Variants of an antibody Fv against a Bacteroidota nucleotidyltransferase domain protein

The starting design is an antibody Fv that sits across a mostly helical patch of a polymerase beta nucleotidyltransferase domain-containing protein from Bacteroidota. All structures and binding outcomes here are computed, not measured.

Target sequence: MISQIRDHSEEIKMICKDHFVSKLFLFGSAVNGVFKPESDLDFAVLFSEKLTPLEHGEAFFSLQNALEKLFGRKVDLISYRVVKNPIFKEELDKTKITLYAA

Starting design: VH: EVQLVQSGAEVKKPGSSVKVSCKASGGTISKYTVSWVRQAPGQGLEWMGGILPVYGIINYAQKFQGRVTITADESTSTAYMELSSLRSEDTAVYYCARVRILSPLLKSWGQGTLVTVSS VL: NFMLTQPHSVSESPGKTVTISCTRSSGNIGDSFVYWYQQRPGSAPTTVIYRDDKRLSGVPDRFSGSIDSSSNSASLTISGLKTEDEADYYCQSWDQSVNDAVFGGGTKLTVL

Predicted structure:
């Protein structure tokens, strides 16, 4: 699954630039689990710090839709900056793969 | 192209409330920020707050927290701003504006709604 | 909280160039995007510049926006002035410390 995602690296780069993304991470079953045809893709995102809270929400909604359109499947998108649960954060940091960095 | 049409002018007494509507014609408001800005006579622009309806995210200007309520009805493509405990200094033209950071080809402003607060 | 300071008025002749400044009182101008609005007498404002230096569709290319970190300011420059450019101009940015928009006081442009 990771190689299929990397095959879209140029589209991911364009989408991220258009959405003011500073970093995009892949995690979850696509990285180190069993990935099925019906599996969701899990991404974590950091946006530009220049975005207002409302602009962050607008970018988040649009990025989720763009990634779903690109990969033809449901995307679970989380904002990395607001991850507070230390157990989840540690697991995310162990497993995440950087797909884009500005 | 989306046009924002606001409700008509209102005359209010001190201590009452006003609710201004902002209807998007030819489009949706769900995935766009709707901001509210006012302008007292002869004065500059002052931000009141905004809403992103798809997530229900609302941001109020510090000056108006506790007096302003911003809502949206996605089924009618209409945003609302309600200002309570009106004072004479709330006399102003109230504008809505639709802002889109990701595709800013057209940013629309409503025509404005004059609210006059007098006894 | 910071303030955005604009000159109260500017004037210039048709065909000339004017620059309207927008100076941030504290923090860094580059921390948030700057927007510019035009308001003709009796009309609602319209957006002319977004995200520091981008023109909105339909805005003539003689309008430009810029950021100067050394003076902690943004500028709107209008070249080839026309009489229809006579309007009030407002800058706007975002105060991240209180999650609030800040407008400049406005600049009245007169084209003589």
């Amino acid at each position: 699954m990771i190689s299929q995602i990397r095959d879209h690296s140029e589209e991911i780069k364009m989408i991220c630039k258009d959405h003011f993304v500073s970093k995009l991470f892949l995690f979850g079953s696509a990285v180190n689990g069993v990935f099925k045809p019906e599996s969701d893709l899990d991404f974590a995102v950091l946006f530009s710090e220049k975005l207002t809270p409302l602009e962050h929400g607008e970018a988040f909604f649009s990025l989720q839709n763009a990634l779903e359109k690109l990969f033809g499947r449901k995307v679970d998108l989380i904002s990395y900056r607001v991850v507070k649960n230390p157990i989840f954060k540690e697991e995310l940091d162990k497993t995440k793969i950087t797909l884009y960095a500005a | 192209e989306v046009q924002l049409v606001q409700s008509g002018a209102e005359v209010k007494k001190p201590g009452s409330s006003v609710k201004v509507s902002c209807k998007a014609s030819g489009g949706t408001i769900s995935k766009y920020t709707v901001s509210w800005v006012r302008q007292a006579p002869g004065q500059g622009l002052e931000w009141m707050g905004g809403i992103l309806p798809v997530y229900g995210i609302i941001n109020y200007a510090q000056k108006f927290q506790g007096r302003v309520t911003i809502t949206a009805d996605e089924s009618t493509s209409t945003a609302y701003m309600e200002l309570s405990s009106l004072r004479s200094e709330d006399t102003a033209v109230y504008y809505c504006a639709r802002v889109r950071i990701l595709s800013p080809l057209l940013k629309s402003w409503g025509q404005g709604t004059l609210v006059t607060v007098s006894s | 909280n910071f303030m955005l300071t604009q000159p109260h008025s500017v004037s210039e002749s048709p065909g000339k160039t004017v620059t309207i400044s927008c100076t941030r009182s504290s923090g860094n101008i580059g921390d948030s995007f700057v927007y510019w609005y035009q308001q003709r007498p009796g009309s609602a404002p319209t957006t002319v510049i977004y995200r520091d230096d981008k023109r909105l569709s339909g805005v003539p290319d003689r309008f430009s926006g810029s950021i100067d970190s050394s003076s902690n300011s943004a500028s709107l420059t209008i070249s080839g002035l026309k009489t229809e450019d006579e309007a009030d101009y407002y800058c706007q940015s975002w105060d991240q410390s209180v999650n609030d928009a800040v407008f400049g006081g406005g600049t009245k442009l007169t084209v003589l």

Numbering is sequential along each chain. The heavy-chain loops cover target Leu54 through Phe61, with CDR-H3 also reaching target His19 and Phe20. The light-chain loops meet target Phe20 and Glu49 through Pro53. Light-chain Tyr35 hydrogen-bonds to target Glu55, and light-chain Asp52 forms a salt bridge with target Lys50. This is the initial working design.

If heavy-chain arginine 100 is changed to lysine, binding is predicted to be comparable. The CDR-H3 arginine rests against target Glu58, which the shorter lysine only grazes while keeping the positive charge. The working design retains arginine.

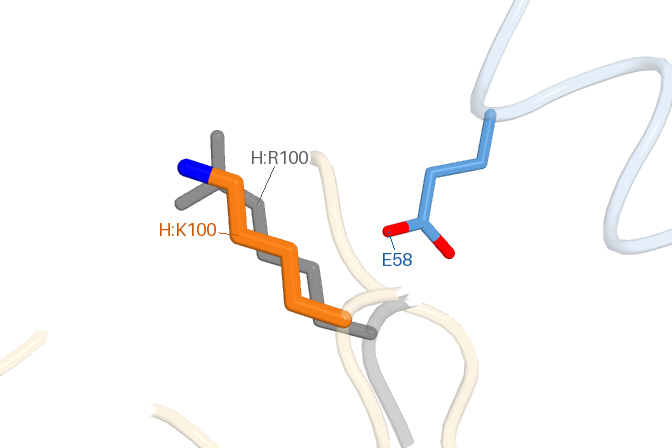
Heavy-chain arginine 100 to lysine beside target Glu58, with the old side chain gray, the new one orange and the target blue. Here and below, any dashes link polar atoms that lie close in one sampled model; the text follows the consensus of the predictions, so the two can differ.

The predicted outcome for heavy-chain valine 54 to isoleucine is a wash. Both side chains lie against target Phe61 from CDR-H2, and the extra carbon finds no new partner. Valine stays.

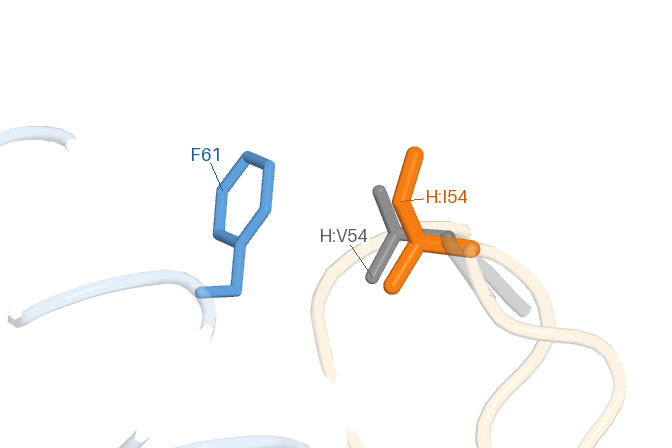
Heavy-chain valine 54 to isoleucine, with target Phe61.

Light-chain serine 32 to glutamine is expected to be neutral for binding. The CDR-L1 serine only brushes target Lys50, whereas glutamine leans on it and hydrogen-bonds to the target Glu49 backbone. Light-chain Asn99 meanwhile loses target Pro53, possibly offsetting this. The edit is not kept.

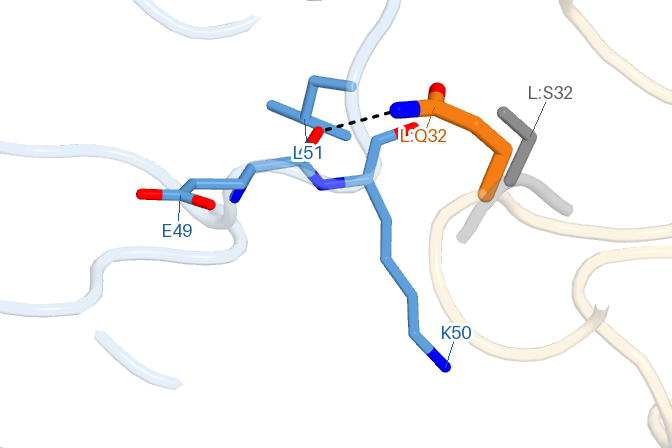
Light-chain serine 32 to glutamine, with target Glu49, Lys50 and Leu51.

The light-chain tryptophan 94 to methionine mutant is predicted to bind far less strongly. The CDR-L3 tryptophan covers target Thr52 and Pro53, and a flexible methionine may be a poor substitute for its broad ring. The mutant cannot be placed reliably on the target, so its contacts are unknown. Tryptophan stays.

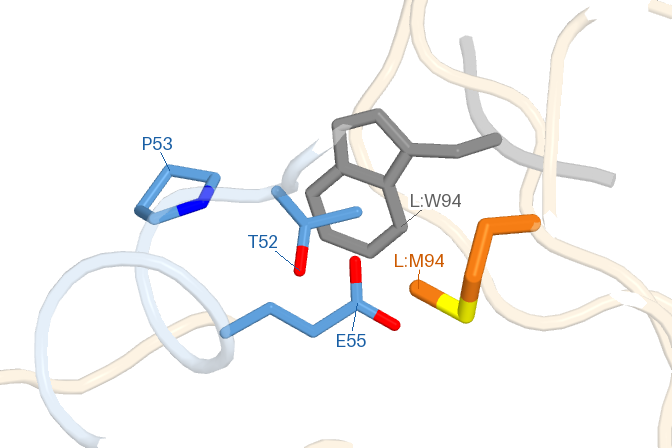
Light-chain tryptophan 94 to methionine, with target Thr52, Pro53 and Glu55.

If heavy-chain isoleucine 51 is changed to valine, binding is expected to be similar. Either residue at this CDR-H2 position makes only glancing contact with target Leu54, and the edit is set aside.

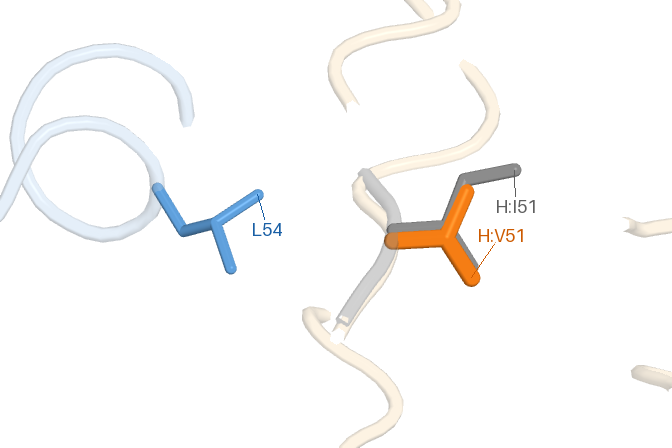
Heavy-chain isoleucine 51 to valine, with target Leu54.

The predicted outcome for heavy-chain isoleucine 101 to phenylalanine is a gain. The CDR-H3 isoleucine contacts target Phe20, Glu55 and Glu58. Phenylalanine trades the packing against Glu58 for target Leu51, while its backbone still hydrogen-bonds to Glu58. The larger ring plausibly fills the nonpolar space by Phe20 and Leu51 more completely. This mutant becomes the working design.

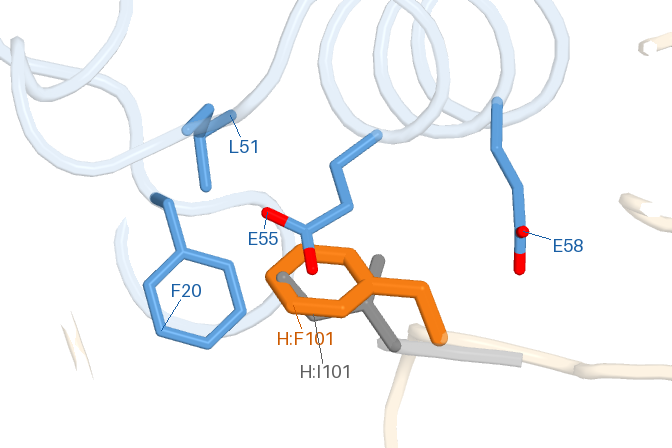
Heavy-chain isoleucine 101 to phenylalanine, with target Phe20, Leu51, Glu55 and Glu58.

Heavy-chain threonine 33 to tyrosine is expected to be very detrimental relative to the working design. This CDR-H1 position still meets target Leu54, but heavy-chain Lys31 and Val54 lose target Phe61, and heavy-chain Leu52 loses target Gly57. The bulky ring may push the neighbouring loops off the helix. The edit is dropped.

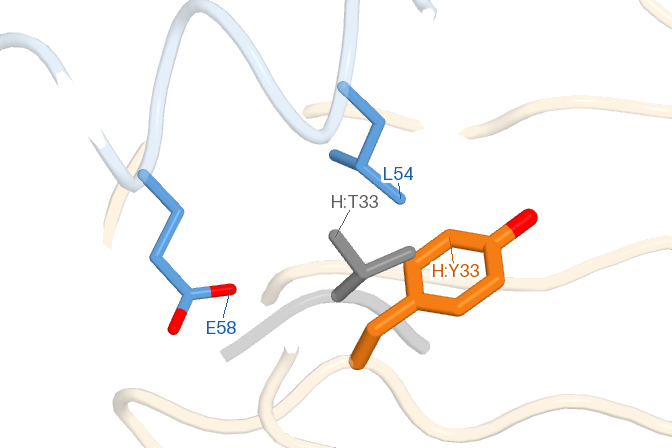
Heavy-chain threonine 33 to tyrosine, with target Leu54 and Glu58.

The heavy-chain threonine 33 to isoleucine mutant is predicted to bind more strongly. Isoleucine keeps target Leu54 and adds Glu55. Branched like threonine but nonpolar, it plausibly suits the leucine better. Heavy-chain Ile57 takes over target Gly57 from heavy-chain Tyr55. Heavy-chain Lys31 and Val54 again lose target Phe61, so that loss alone cannot explain the tyrosine result. Heavy-chain Ile33 joins the working design.

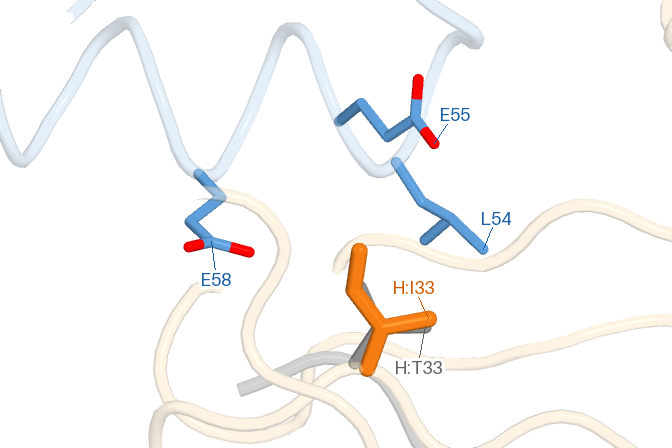
Heavy-chain threonine 33 to isoleucine, with target Leu54, Glu55 and Glu58.

If heavy-chain phenylalanine 101 is changed to lysine, binding is expected to be far poorer. Lysine keeps target Phe20 and Glu55 but exchanges Leu51 for Ala59. Hydrogen bonds also disappear between heavy-chain Leu102 and target Glu58, and between light-chain Gln96 and target Lys50. Despite the nearby glutamates, a charge appears ill suited to this site. Phenylalanine stays.

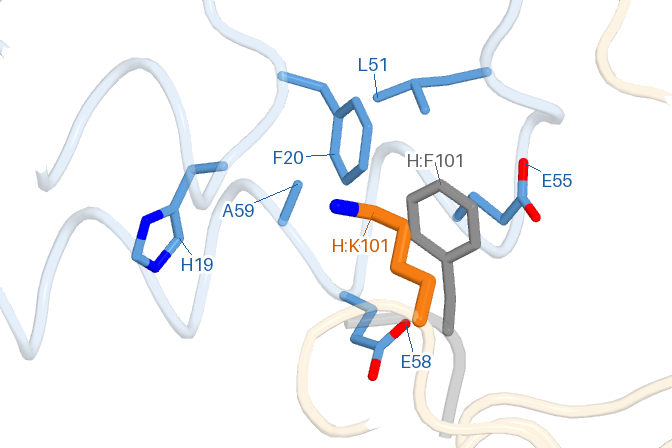
Heavy-chain phenylalanine 101 to lysine, with target Phe20, Leu51, Glu55, Glu58 and Ala59.

For light-chain asparagine 99 to aspartate, the computed outcome is little change. The similarly shaped side chains both touch target Pro53 from CDR-L3, and the added charge seems unimportant. Asparagine is retained.

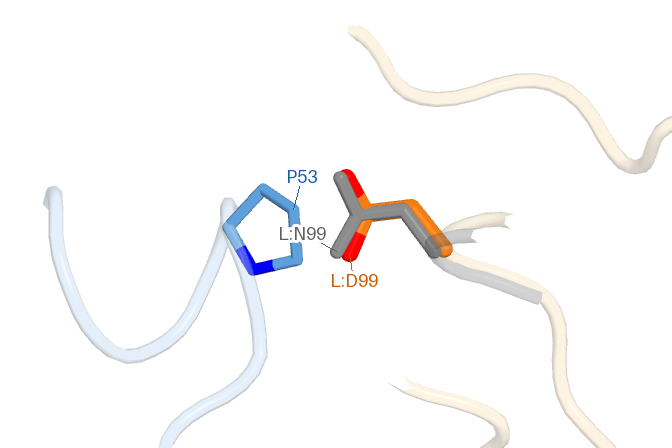
Light-chain asparagine 99 to aspartate, with target Pro53.

Heavy-chain glycine 50 to methionine is predicted to be detrimental to binding. The CDR-H2 glycine scarcely reaches target Leu54. Methionine presses against it, as heavy-chain Leu52 now does, but heavy-chain Asn59 loses that contact. The added side chain may crowd an already well-enclosed leucine. Glycine stays.

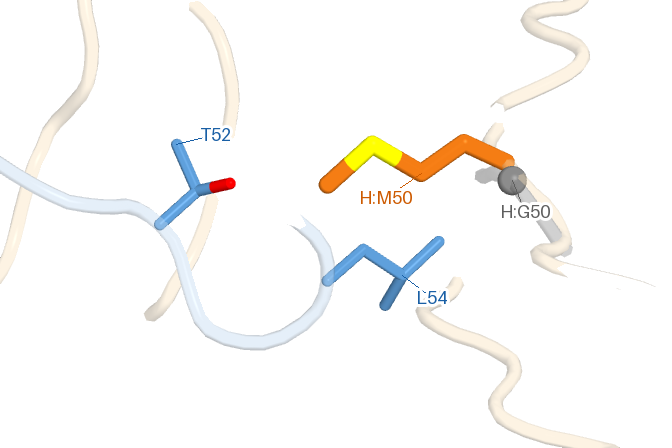
Heavy-chain glycine 50 to methionine, with target Thr52 and Leu54.

The heavy-chain phenylalanine 101 to tyrosine mutant is expected to bind much less strongly. Tyrosine keeps target Glu55 and the backbone hydrogen bond to target Glu58, but loses Phe20 and Leu51. Its hydroxyl may be too polar or too bulky for that space, displacing the ring. The edit is dropped.

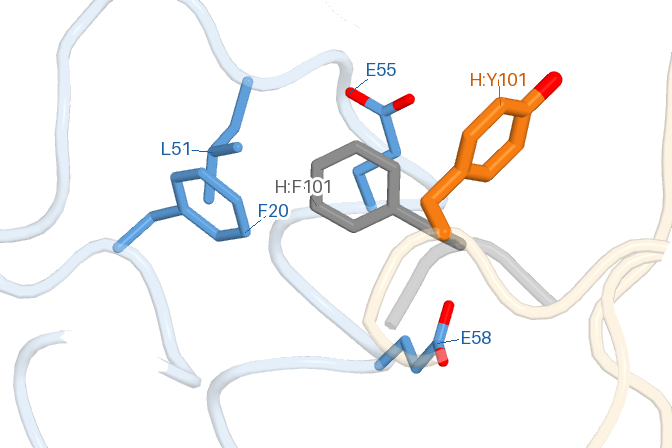
Heavy-chain phenylalanine 101 to tyrosine, with target Phe20, Leu51, Glu55 and Glu58.

If heavy-chain tyrosine 55 is changed to methionine, binding is predicted to be better. In the working design this CDR-H2 tyrosine contacts only target Phe61, whereas methionine also reaches Phe60. Heavy-chain Lys31 and Val54 regain Phe61, although heavy-chain Ile57 loses target Gly57. A flexible nonpolar chain may settle more easily against these aromatic rings. Heavy-chain Met55 is carried forward.

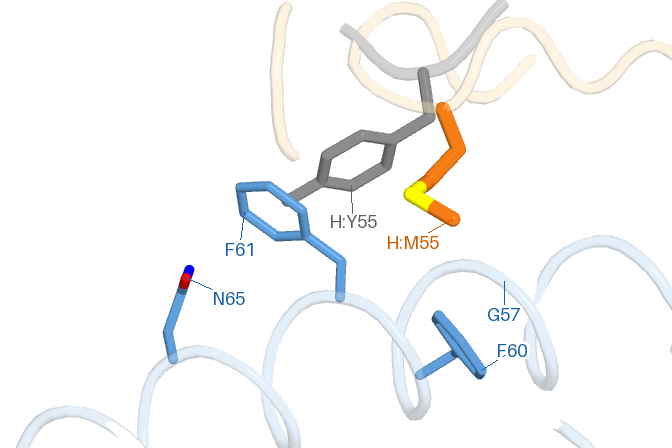
Heavy-chain tyrosine 55 to methionine, with target Gly57, Phe60, Phe61 and Asn65.

Against the working design, the predicted outcome for light-chain glutamine 96 to glutamate is a wash. The CDR-L3 glutamine hydrogen-bonds to the backbone of target Glu49 and Lys50, while glutamate, lacking the amide donor, only skims Glu49. Heavy-chain Leu102 also loses target Ala59, and light-chain Asn99 loses target Pro53. The contacts do not explain why this costs so little. Glutamine stays.

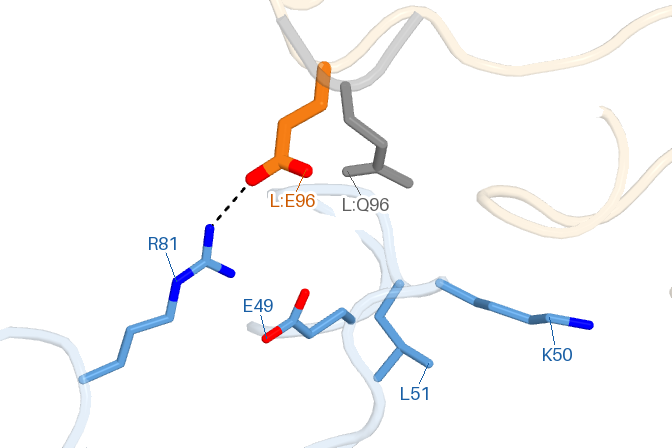
Light-chain glutamine 96 to glutamate, with target Glu49, Lys50, Leu51 and Arg81.

Heavy-chain phenylalanine 101 to histidine is expected to be very harmful to binding. Histidine keeps target Phe20 and gains a hydrogen bond to Glu55, but loses Leu51. Heavy-chain Leu102 gives up target Ala59 and its backbone bond to target Glu58. The new polar bond apparently cannot replace nonpolar packing, and phenylalanine is retained.

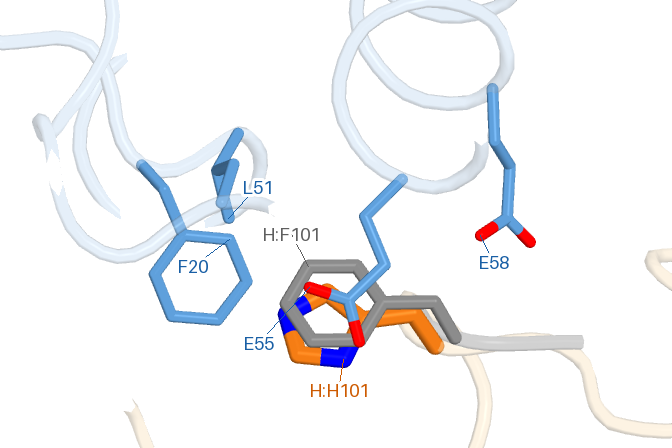
Heavy-chain phenylalanine 101 to histidine, with target Phe20, Leu51, Glu55 and Glu58.

The heavy-chain valine 54 to isoleucine mutant, now with Met55 next door, is predicted to bind about as strongly as the working design. Both residues again rest on target Phe61, and valine stays.

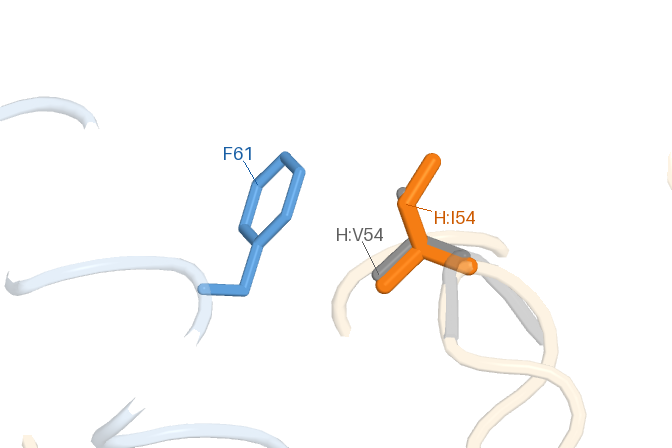
Heavy-chain valine 54 to isoleucine, beside target Phe61.

If heavy-chain leucine 102 is changed to aspartate, binding is expected to be far poorer. The CDR-H3 leucine nestles among target His19, Phe20, Glu58 and Ala59, with a backbone hydrogen bond to Glu58. Aspartate loses all of these and only grazes target Asp18 and Ser62, while heavy-chain Met55 loses target Phe60. Lost nonpolar surface and repulsion from nearby acidic residues may both contribute. Leucine stays.

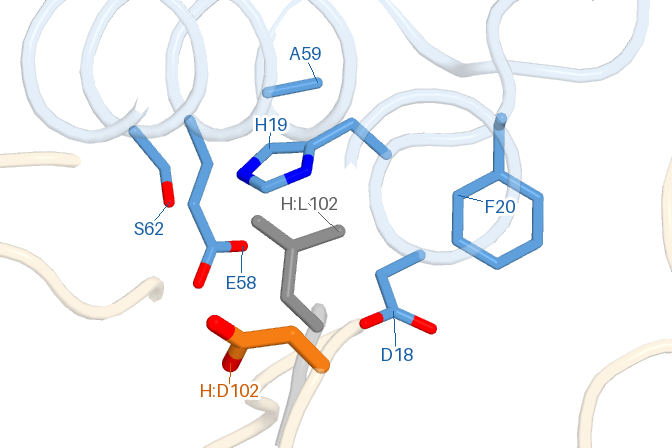
Heavy-chain leucine 102 to aspartate, with target Asp18, His19, Phe20, Glu58, Ala59 and Ser62.

The best design overall carries three heavy-chain edits: threonine 33 to isoleucine, tyrosine 55 to methionine and isoleucine 101 to phenylalanine. It is predicted to bind far better than the start, and its interface is modelled with confidence.

Final design: VH: EVQLVQSGAEVKKPGSSVKVSCKASGGTISKYIVSWVRQAPGQGLEWMGGILPVMGIINYAQKFQGRVTITADESTSTAYMELSSLRSEDTAVYYCARVRFLSPLLKSWGQGTLVTVSS VL: NFMLTQPHSVSESPGKTVTISCTRSSGNIGDSFVYWYQQRPGSAPTTVIYRDDKRLSGVPDRFSGSIDSSSNSASLTISGLKTEDEADYYCQSWDQSVNDAVFGGGTKLTVL

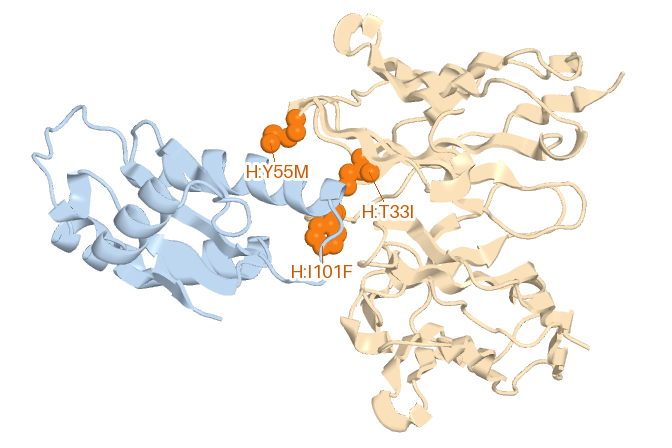
The final complex, with the target pale blue, the binder pale orange and the side chains that differ from the start as orange spheres.

The predictions favor well-fitted nonpolar side chains at the core of this interface. In the heavy chain, these are Phe101 against target Phe20 and Leu51, Leu102 against target His19, Phe20 and Ala59, Ile33 against target Leu54, and Met55 against target Phe60 and Phe61. Light-chain Trp94 supplies a broad ring over target Thr52 and Pro53. The polar contacts of light-chain Tyr35 and Asp52 persist, but no mutant tests them.

The predictions disfavor charged or polar groups at heavy-chain 101, aspartate at heavy-chain 102, large side chains at heavy-chain 33 and 50 beside target Leu54, and loss of the ring at light-chain 94. Modest edits at heavy-chain 51, 54 and 100 and light-chain 32, 96 and 99 leave predicted binding about the same.